Client: The target is large ribosomal subunit protein uL23 from Mycoplasmatota.

Target sequence: MQITDVLIKPVLTEKSYGIMMSEPKKYTFLVNPKANKNYIKQAFKAIYGVTPTAVNTKIKKPARIRTGSQNPGYSRLEKIAIITVPYGVEVAITGEKPENNESTNSK

Starting minibinder: SAEERYREYRAMMMEILDIARHIAESPEPDLDDIRQIIDILVDMGFEREIRRVAMEVARERLREARELMRLVLLTLLRRLEEIENQ

Here is the predicted structure of the unmutated complex.
Amino acid sequence: MQITDVLIKPVLTEKSYGIMMSEPKKYTFLVNPKANKNYIKQAFKAIYGVTPTAVNTKIKKPARIRTGSQNPGYSRLEKIAIITVPYGVEVAITGEKPENNESTNSK
Amino acid sequence: SAEERYREYRAMMMEILDIARHIAESPEPDLDDIRQIIDILVDMGFEREIRRVAMEVARERLREARELMRLVLLTLLRRLEEIENQ
């Protein structure tokens, strides 16, 4: 398994004021279900340059979609990783450099 | 149709088995992964098959099965003491 195949995409966390003030920071990713915690840690370090202090994983059971609205069949088997970084460390996981964001909120 | 439901179920089962085989063949499997795959299989209705396999492993490793049972009994005794002291 290539290290580039490990992290699929960040999972959007619900932004709340209290969550953004938490330490240490935790980041949630959809990951390759075949990746173990060690591979997830290595991939995060390779991409973001920060060694996680902890990785916790959850495998989501495929479920039959039952709303009757649109998605027939089963949801996919998915694996989610919650990645904890060292205290005082923050990582920009969702995009490019944050420099332009600060032009609106900086004093 | 019943044929489409069977094909969807079979595809889902093949995906789960592929991931379970990868974990079983891994030199560094995560215990959390093993537990969660077992939990998924139990929830899908395969508890009897899992229990049968677990008993066959226990028969081959009887000393380890005895120690597991002893630890369970000690844990239950401790729990009963906690309840009596409430």
């Amino acid at each position: 398994m290539q290290i580039t195949d490990v992290l699929i995409k960040p999972v959007l966390t619900e932004k709340s004021y209290g969550i953004m003030m938490s330490e240490p920071k935790k980041y949630t990713f959809l990951v390759n279900p075949k990746a173990n915690k060690n591979y997830i840690k290595q991939a995060f370090k390779a991409i973001y340059g920060v060694t996680p202090t902890a990785v916790n994983t959850k495998i989501k059971k495929p479920a039959r979609i039952r709303t009757g609205s649109q998605n027939p069949g089963y949801s996919r088997l998915e694996k989610i990783a919650i990645i904890t970084v060292p205290y005082g460390v923050e990582v920009a996981i969702t995009g490019e450099k944050p420099e332009n964001n600060e032009s609106t909120n900086s004093k | 149709s019943a044929e489409e439901r069977y094909r969807e179920y079979r595809a889902m089962m093949m995906e789960i088995l592929d991931i379970a085989r990868h974990i079983a063949e891994s030199p560094e499997p995560d215990l959390d992964d093993i537990r969660q795959i077992i939990d998924i299989l139990v929830d899908m209705g395969f508890e009897r098959e899992i229990r049968r396999v677990a008993m066959e492993v226990a028969r081959e490793r009887l000393r380890e099965a005895r120690e597991l049972m002893r630890l369970v009994l000690l844990t239950l005794l401790r729990r009963l003491e906690e309840i009596e002291n409430q």

Consultant: Every structure and outcome here comes from computation, and none is confirmed by experiment.

Client: The first change is p.Ile40Val, in the binder's second helix. Ile40 rests against target Ile59 and Lys61.

Consultant: It is predicted to be harmless, with no gain, so the starting design remains the incumbent. Valine loses Ile59 but keeps Lys61, and probably still supplies enough hydrophobic surface.

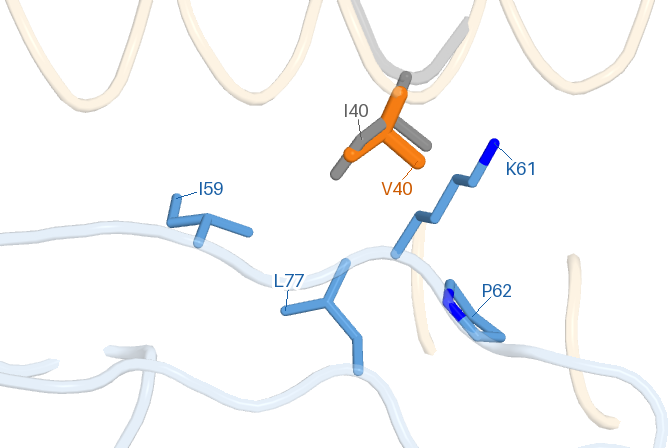
p.Ile40Val near target Ile59, Lys61, Pro62 and Leu77, with the old side chain gray, the new one orange and target residues blue. Each close-up shows one of several predicted models, with close polar atoms joined by dashes; the text follows the consensus of the predictions, so the two can differ.

Client: What about p.Glu8Tyr? In the first helix, Glu8 forms a salt bridge with target Arg64 and touches Gly73.

Consultant: This is a poorer predicted binder, and it cannot be placed reliably on the target. A bulky, neutral ring may suit this positively charged loop less than an acid does.

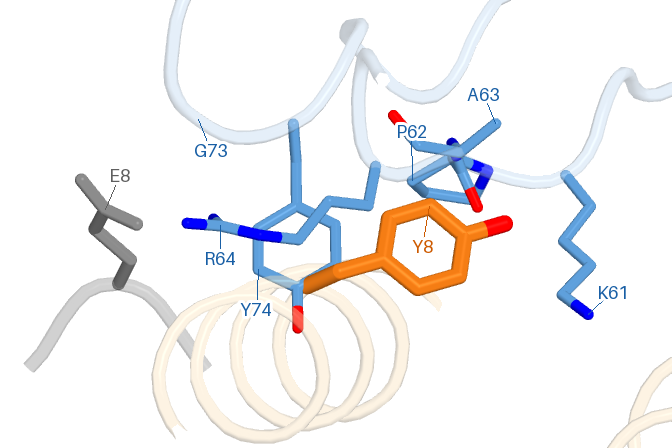
p.Glu8Tyr laid onto the earlier design's pose, near target Arg64, Gly73 and Tyr74.

Client: And p.Glu15Tyr, further along that helix? Glu15 pairs with target Arg76 and leans on Leu77.

Consultant: Predicted affinity is essentially unchanged, and Glu15 stays. Tyrosine lies against both target residues, so its packing may compensate for the lost salt bridge.

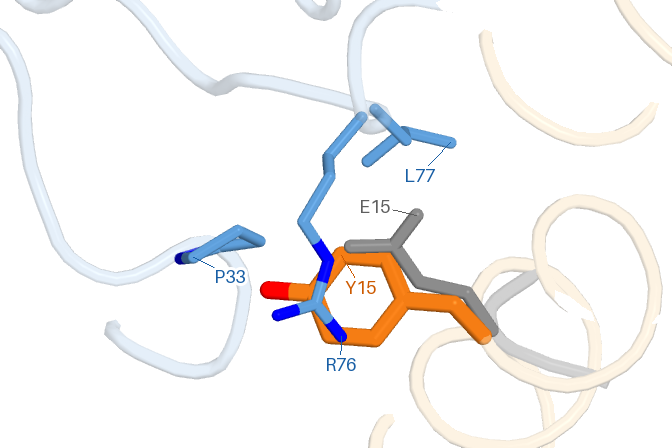
p.Glu15Tyr near target Pro33, Arg76 and Leu77.

Client: How does p.Asp33Glu fare? Asp33, in the second helix, touches target Ile59 and forms a salt bridge with Lys79.

Consultant: It comes out ahead in the prediction and becomes the incumbent. Glutamate keeps both contacts and adds a hydrogen bond to target Thr57. Nearby, binder Asp30 gains a salt bridge to target Lys37, while the binder's loop loses its contacts with Asn36 and the Lys37 backbone. The benefit may come from this local rearrangement as much as from the new hydrogen bond.

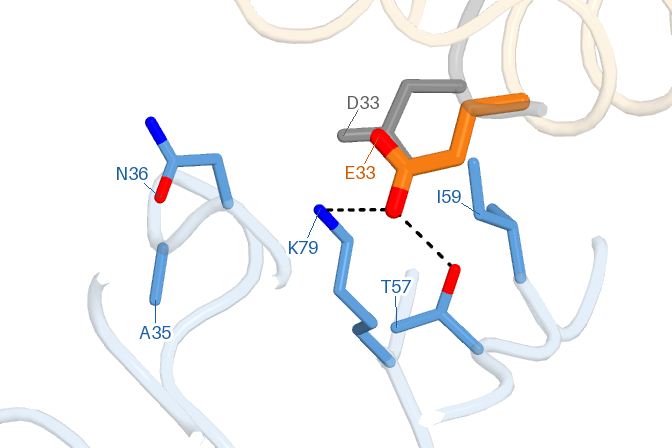
p.Asp33Glu near target Thr57, Ile59 and Lys79.

Client: Consider p.Ser26Asp. Ser26, in the loop after the first helix, has no stable contact with the target.

Consultant: Predicted affinity decreases sharply, and the binding position becomes uncertain. Contacts don't explain this, though aspartate might disturb a loop that is already acidic.

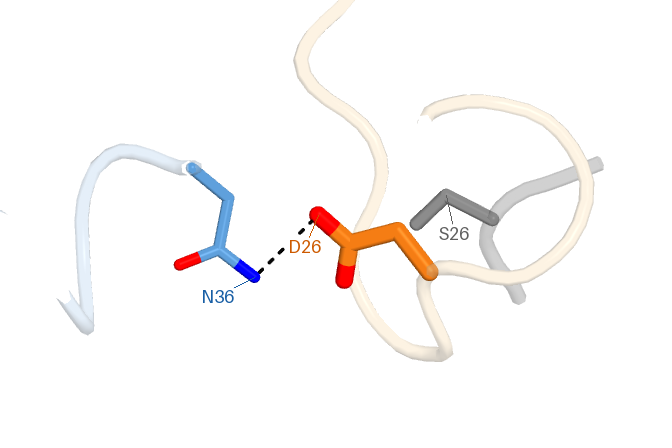
p.Ser26Asp near target Asn36.

Client: What does p.Glu8Arg do? In the incumbent, Glu8 only touches target Gly73.

Consultant: It is inferior by the score, with no dependable placement. Arginine may be repelled by target Arg64, but since tyrosine also falls behind, added bulk or loss of the acid could explain both.

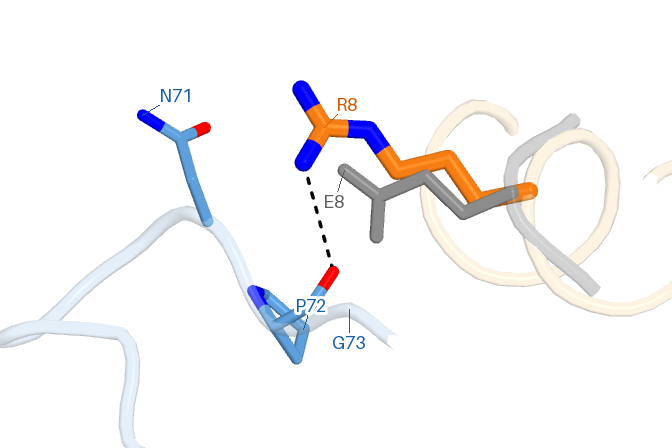
p.Glu8Arg near target Asn71, Pro72 and Gly73.

Client: Take p.Met12Ile. From the first helix, Met12 nestles against target Pro62 and Tyr74.

Consultant: The variant is a much poorer predicted binder, and its docking is unresolved. Both residues are hydrophobic, so shape is the likely issue: flexible methionine can reach between rings where shorter, branched isoleucine may not.

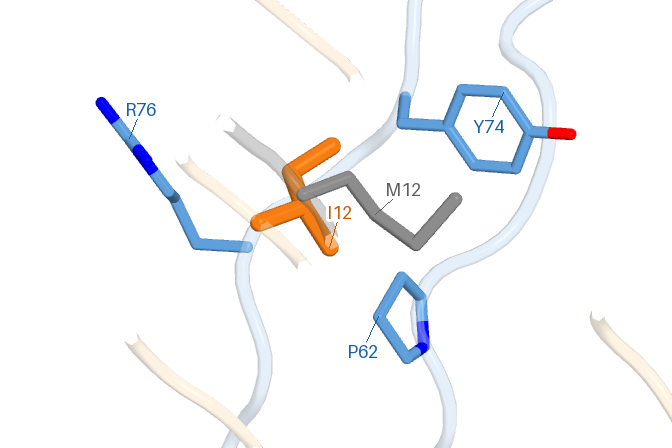
p.Met12Ile near target Pro62, Tyr74 and Arg76.

Client: And p.Glu15Ala? Glu15 now pairs with target Arg76, touches Leu77 and hydrogen-bonds to its backbone.

Consultant: That is predicted to be very harmful, leaving no trustworthy arrangement of the complex. Because tyrosine is tolerated, the position seems to need a side chain long enough to reach the target, charged or otherwise.

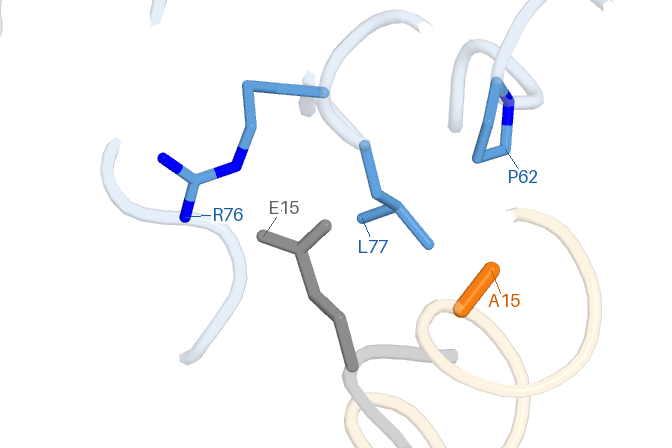
p.Glu15Ala laid onto the earlier design's pose, near target Pro62, Arg76 and Leu77.

Client: What happens with p.Tyr9Gly? Tyr9, in the first helix, lies against target Tyr74.

Consultant: It comes out behind in the prediction. Glycine makes no lasting target contact, binder Glu15 loses target Leu77, and binder Gln36 stops touching target Lys58. Losing the aromatic packing probably matters, and glycine may also loosen the helix.

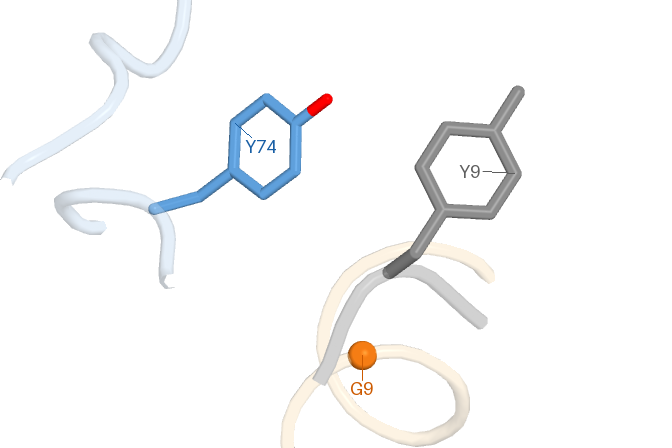
p.Tyr9Gly near target Tyr74.

Client: How about p.Met13Ile? Met13 is in the same helix, without any consistent target contact.

Consultant: Predicted affinity increases greatly, and this variant, which also carries Glu33, becomes the incumbent. Isoleucine stays off the target too, while binder Glu15 loses target Leu77 and binder Gln36 loses its hydrogen bond to the target's Thr57 backbone. The contacts cannot account for the gain; better packing within the binder is one possibility.

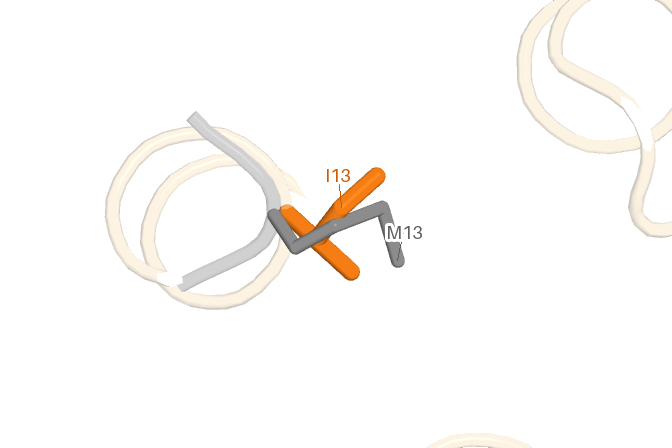
p.Met13Ile, with no target residue close enough to draw.

Client: What about p.Asp30Gln? Asp30, in the loop before the second helix, has a salt bridge with target Lys37.

Consultant: It is far inferior by the score. Glutamine merely touches Lys37, and the binder shifts. Binder Asp32 takes over the salt bridge, and Glu28 and Gln36 gain hydrogen bonds to target Asn38 and Thr57, respectively. These evidently don't compensate, suggesting that the charge at position 30 helps set the binder's position.

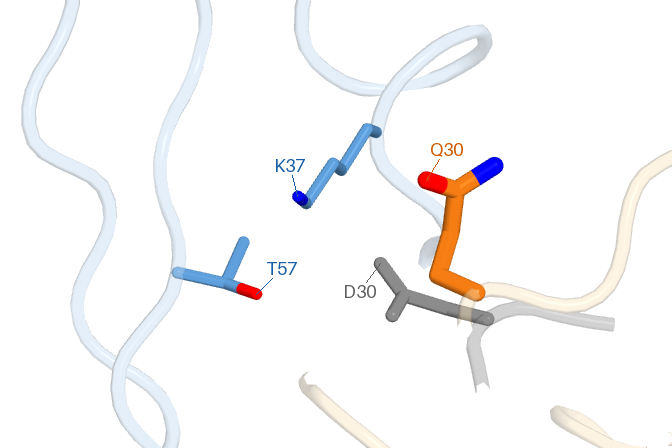
p.Asp30Gln near target Lys37 and Thr57.

Client: Consider p.Leu71Glu, in the fourth helix. Leu71 sits away from the target.

Consultant: This is a much poorer predicted binder. Glutamate is also out of contact, and although binder Gln36 regains its bond to the target's Thr57 backbone, nothing at the interface explains the drop. A charge here may disrupt the binder's own hydrophobic packing.

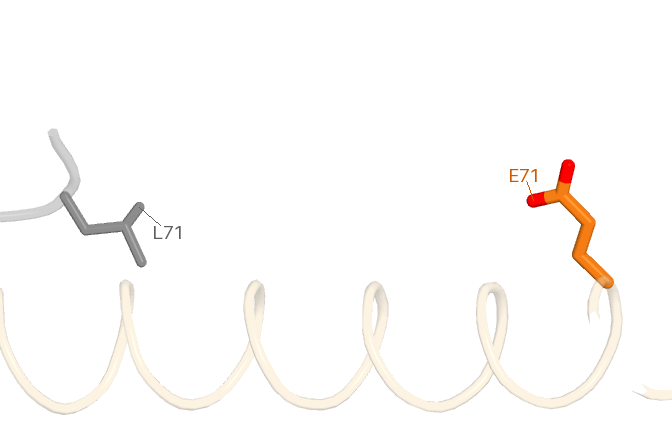
p.Leu71Glu with the old binder laid onto the new pose and no target residue close enough to draw.

Client: And p.Ile40Ala? Ile40 still rests on target Ile59 and Lys61.

Consultant: Predicted affinity decreases steeply, and no convincing binding position emerges. Valine is enough here, but alanine probably leaves too large a gap against Ile59 and the nonpolar stem of Lys61.

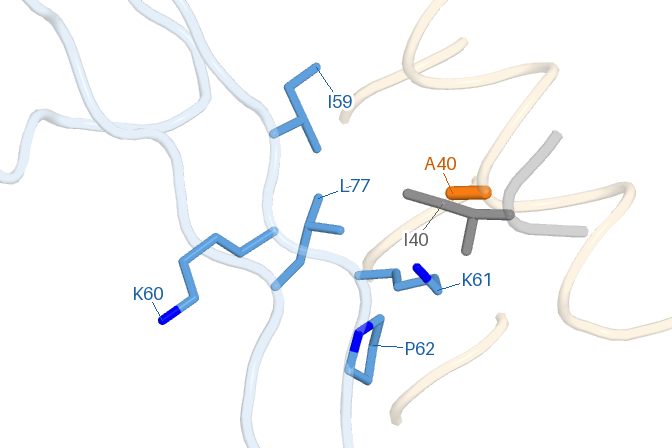
p.Ile40Ala near target Ile59, Lys61, Pro62 and Leu77.

Client: How does p.Glu33Pro compare? Glu33 hydrogen-bonds to target Thr57, touches Ile59 and pairs with Lys79.

Consultant: It is about level by the score, so Glu33 stays. Proline only grazes Ile59. Binder Ile37 gains target Leu77, and binder Met44 gains target Lys61 and Pro62. Meanwhile, binder Ile16 loses Pro62, and Asp18 and His22 lose their polar links to target Lys34. The new packing may offset the losses, so glutamate's polar contacts appear replaceable.

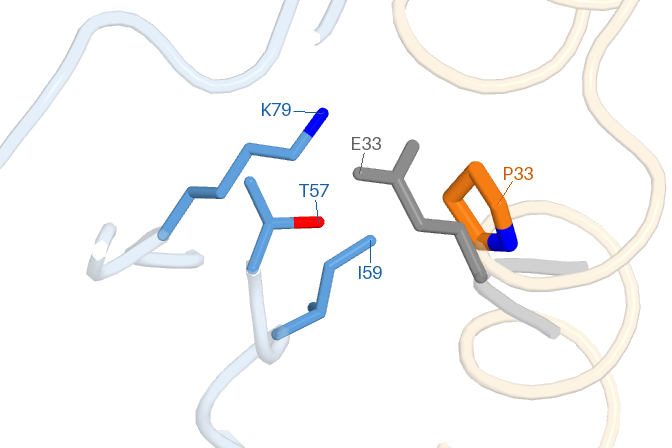
p.Glu33Pro near target Thr57, Ile59 and Lys79.

Client: What does p.Glu67Gly do? Glu67 sits in a binder loop, clear of the target.

Consultant: It is predicted to be helpful and joins Ile13 and Glu33 in the new incumbent. Glycine makes no target contact either, but binder Met44 gains target Pro62, and binder Ile50 gains target Tyr74. Binder Asp18 loses its salt bridge to target Lys34, and Asp43 keeps its bridge to target Lys61 but packs less closely. A more flexible loop may let the helices settle differently.

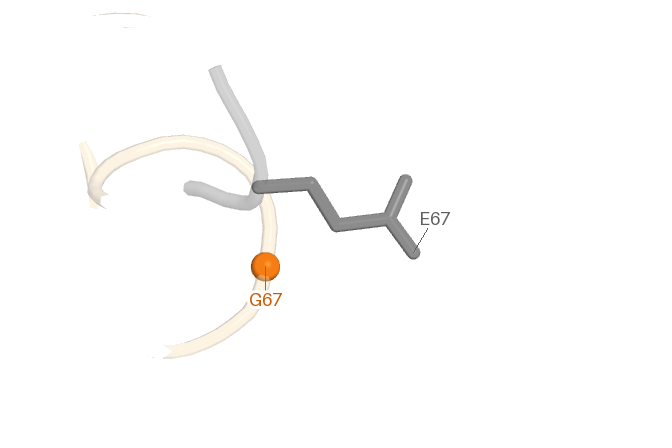
p.Glu67Gly, with no target residue close enough to draw.

Client: Take p.His22Val. His22, in the first helix, lies against target Lys34 and hydrogen-bonds to its backbone.

Consultant: Predicted affinity holds roughly steady, and His22 stays. Valine keeps the packing without the hydrogen bond, and binder Ile40 loses a contact with target Leu77. Covering Lys34 seems to be sufficient.

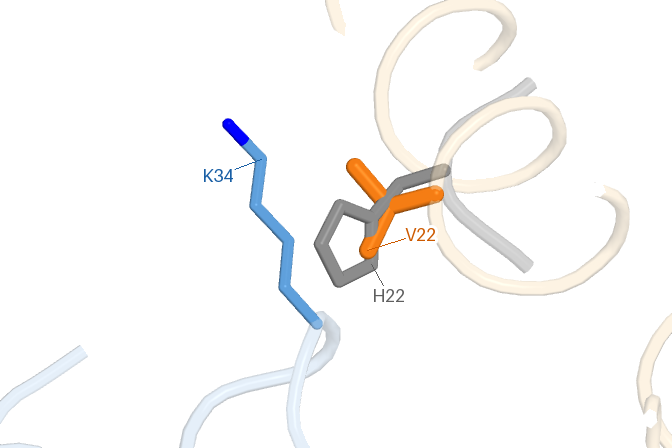
p.His22Val near target Lys34.

Client: And p.Met44Trp? Met44, in the second helix, touches target Lys61 and Pro62.

Consultant: It comes out far behind in the prediction. Tryptophan keeps Pro62 and reaches target Tyr74, but loses Lys61. Its rigid ring may crowd the patch that binder Met12 also occupies.

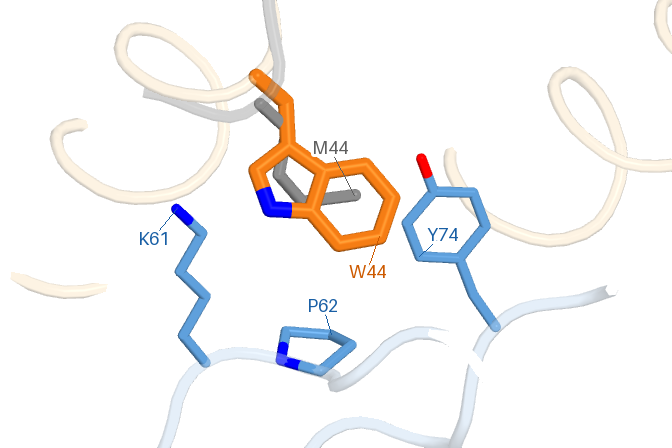
p.Met44Trp near target Lys61, Pro62 and Tyr74.

Client: Which design is best overall?

Consultant: The incumbent with p.Met13Ile, p.Asp33Glu and p.Glu67Gly. It is a far better predicted binder than the start, with a confidently modelled interface.

Final sequence: SAEERYREYRAMIMEILDIARHIAESPEPDLDEIRQIIDILVDMGFEREIRRVAMEVARERLREARGLMRLVLLTLLRRLEEIENQ

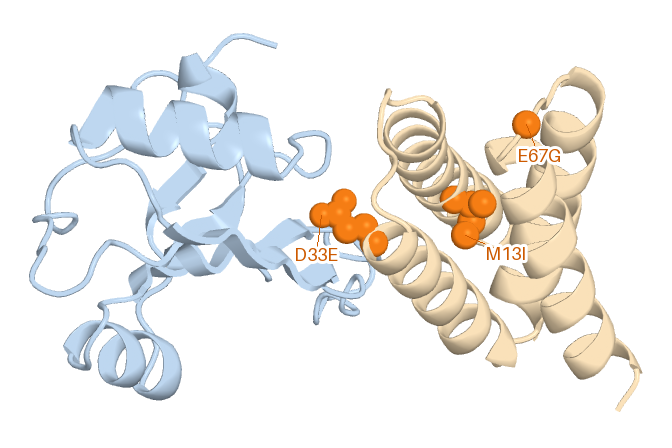
The final complex, with the target pale blue, the binder pale orange and side chains that differ from the start as orange spheres.

Client: What does this target want from a binder?

Consultant: The predictions favor hydrophobic packing bordered by acids. Binder Tyr9, Met12, Met44 and Ile50 cover the target's Pro62 and Tyr74 patch, while Ile16, Ile19, Ile37 and Ile40 cover its Ile59 and Leu77 region. Flexible methionine is preferred at 12 and 44, and position 40 seems to need at least valine's bulk.

Around the edge, the predictions favor glutamate at 8, Asp30 facing target Lys37, and a long side chain at 15 facing target Arg76. Binder Asp43 and Glu47 also pair with target Lys61 and Arg64, though neither is varied here. Positions 22 and 33 can give up their polar contacts. Away from the target, Ile13 and Gly67 are favored.

The changes to avoid, by these predictions, are stripping down the side chains at 9, 15 or 40, isoleucine at 12, tryptophan at 44, tyrosine or arginine at 8, glutamine at 30, and new acids at 26 or 71.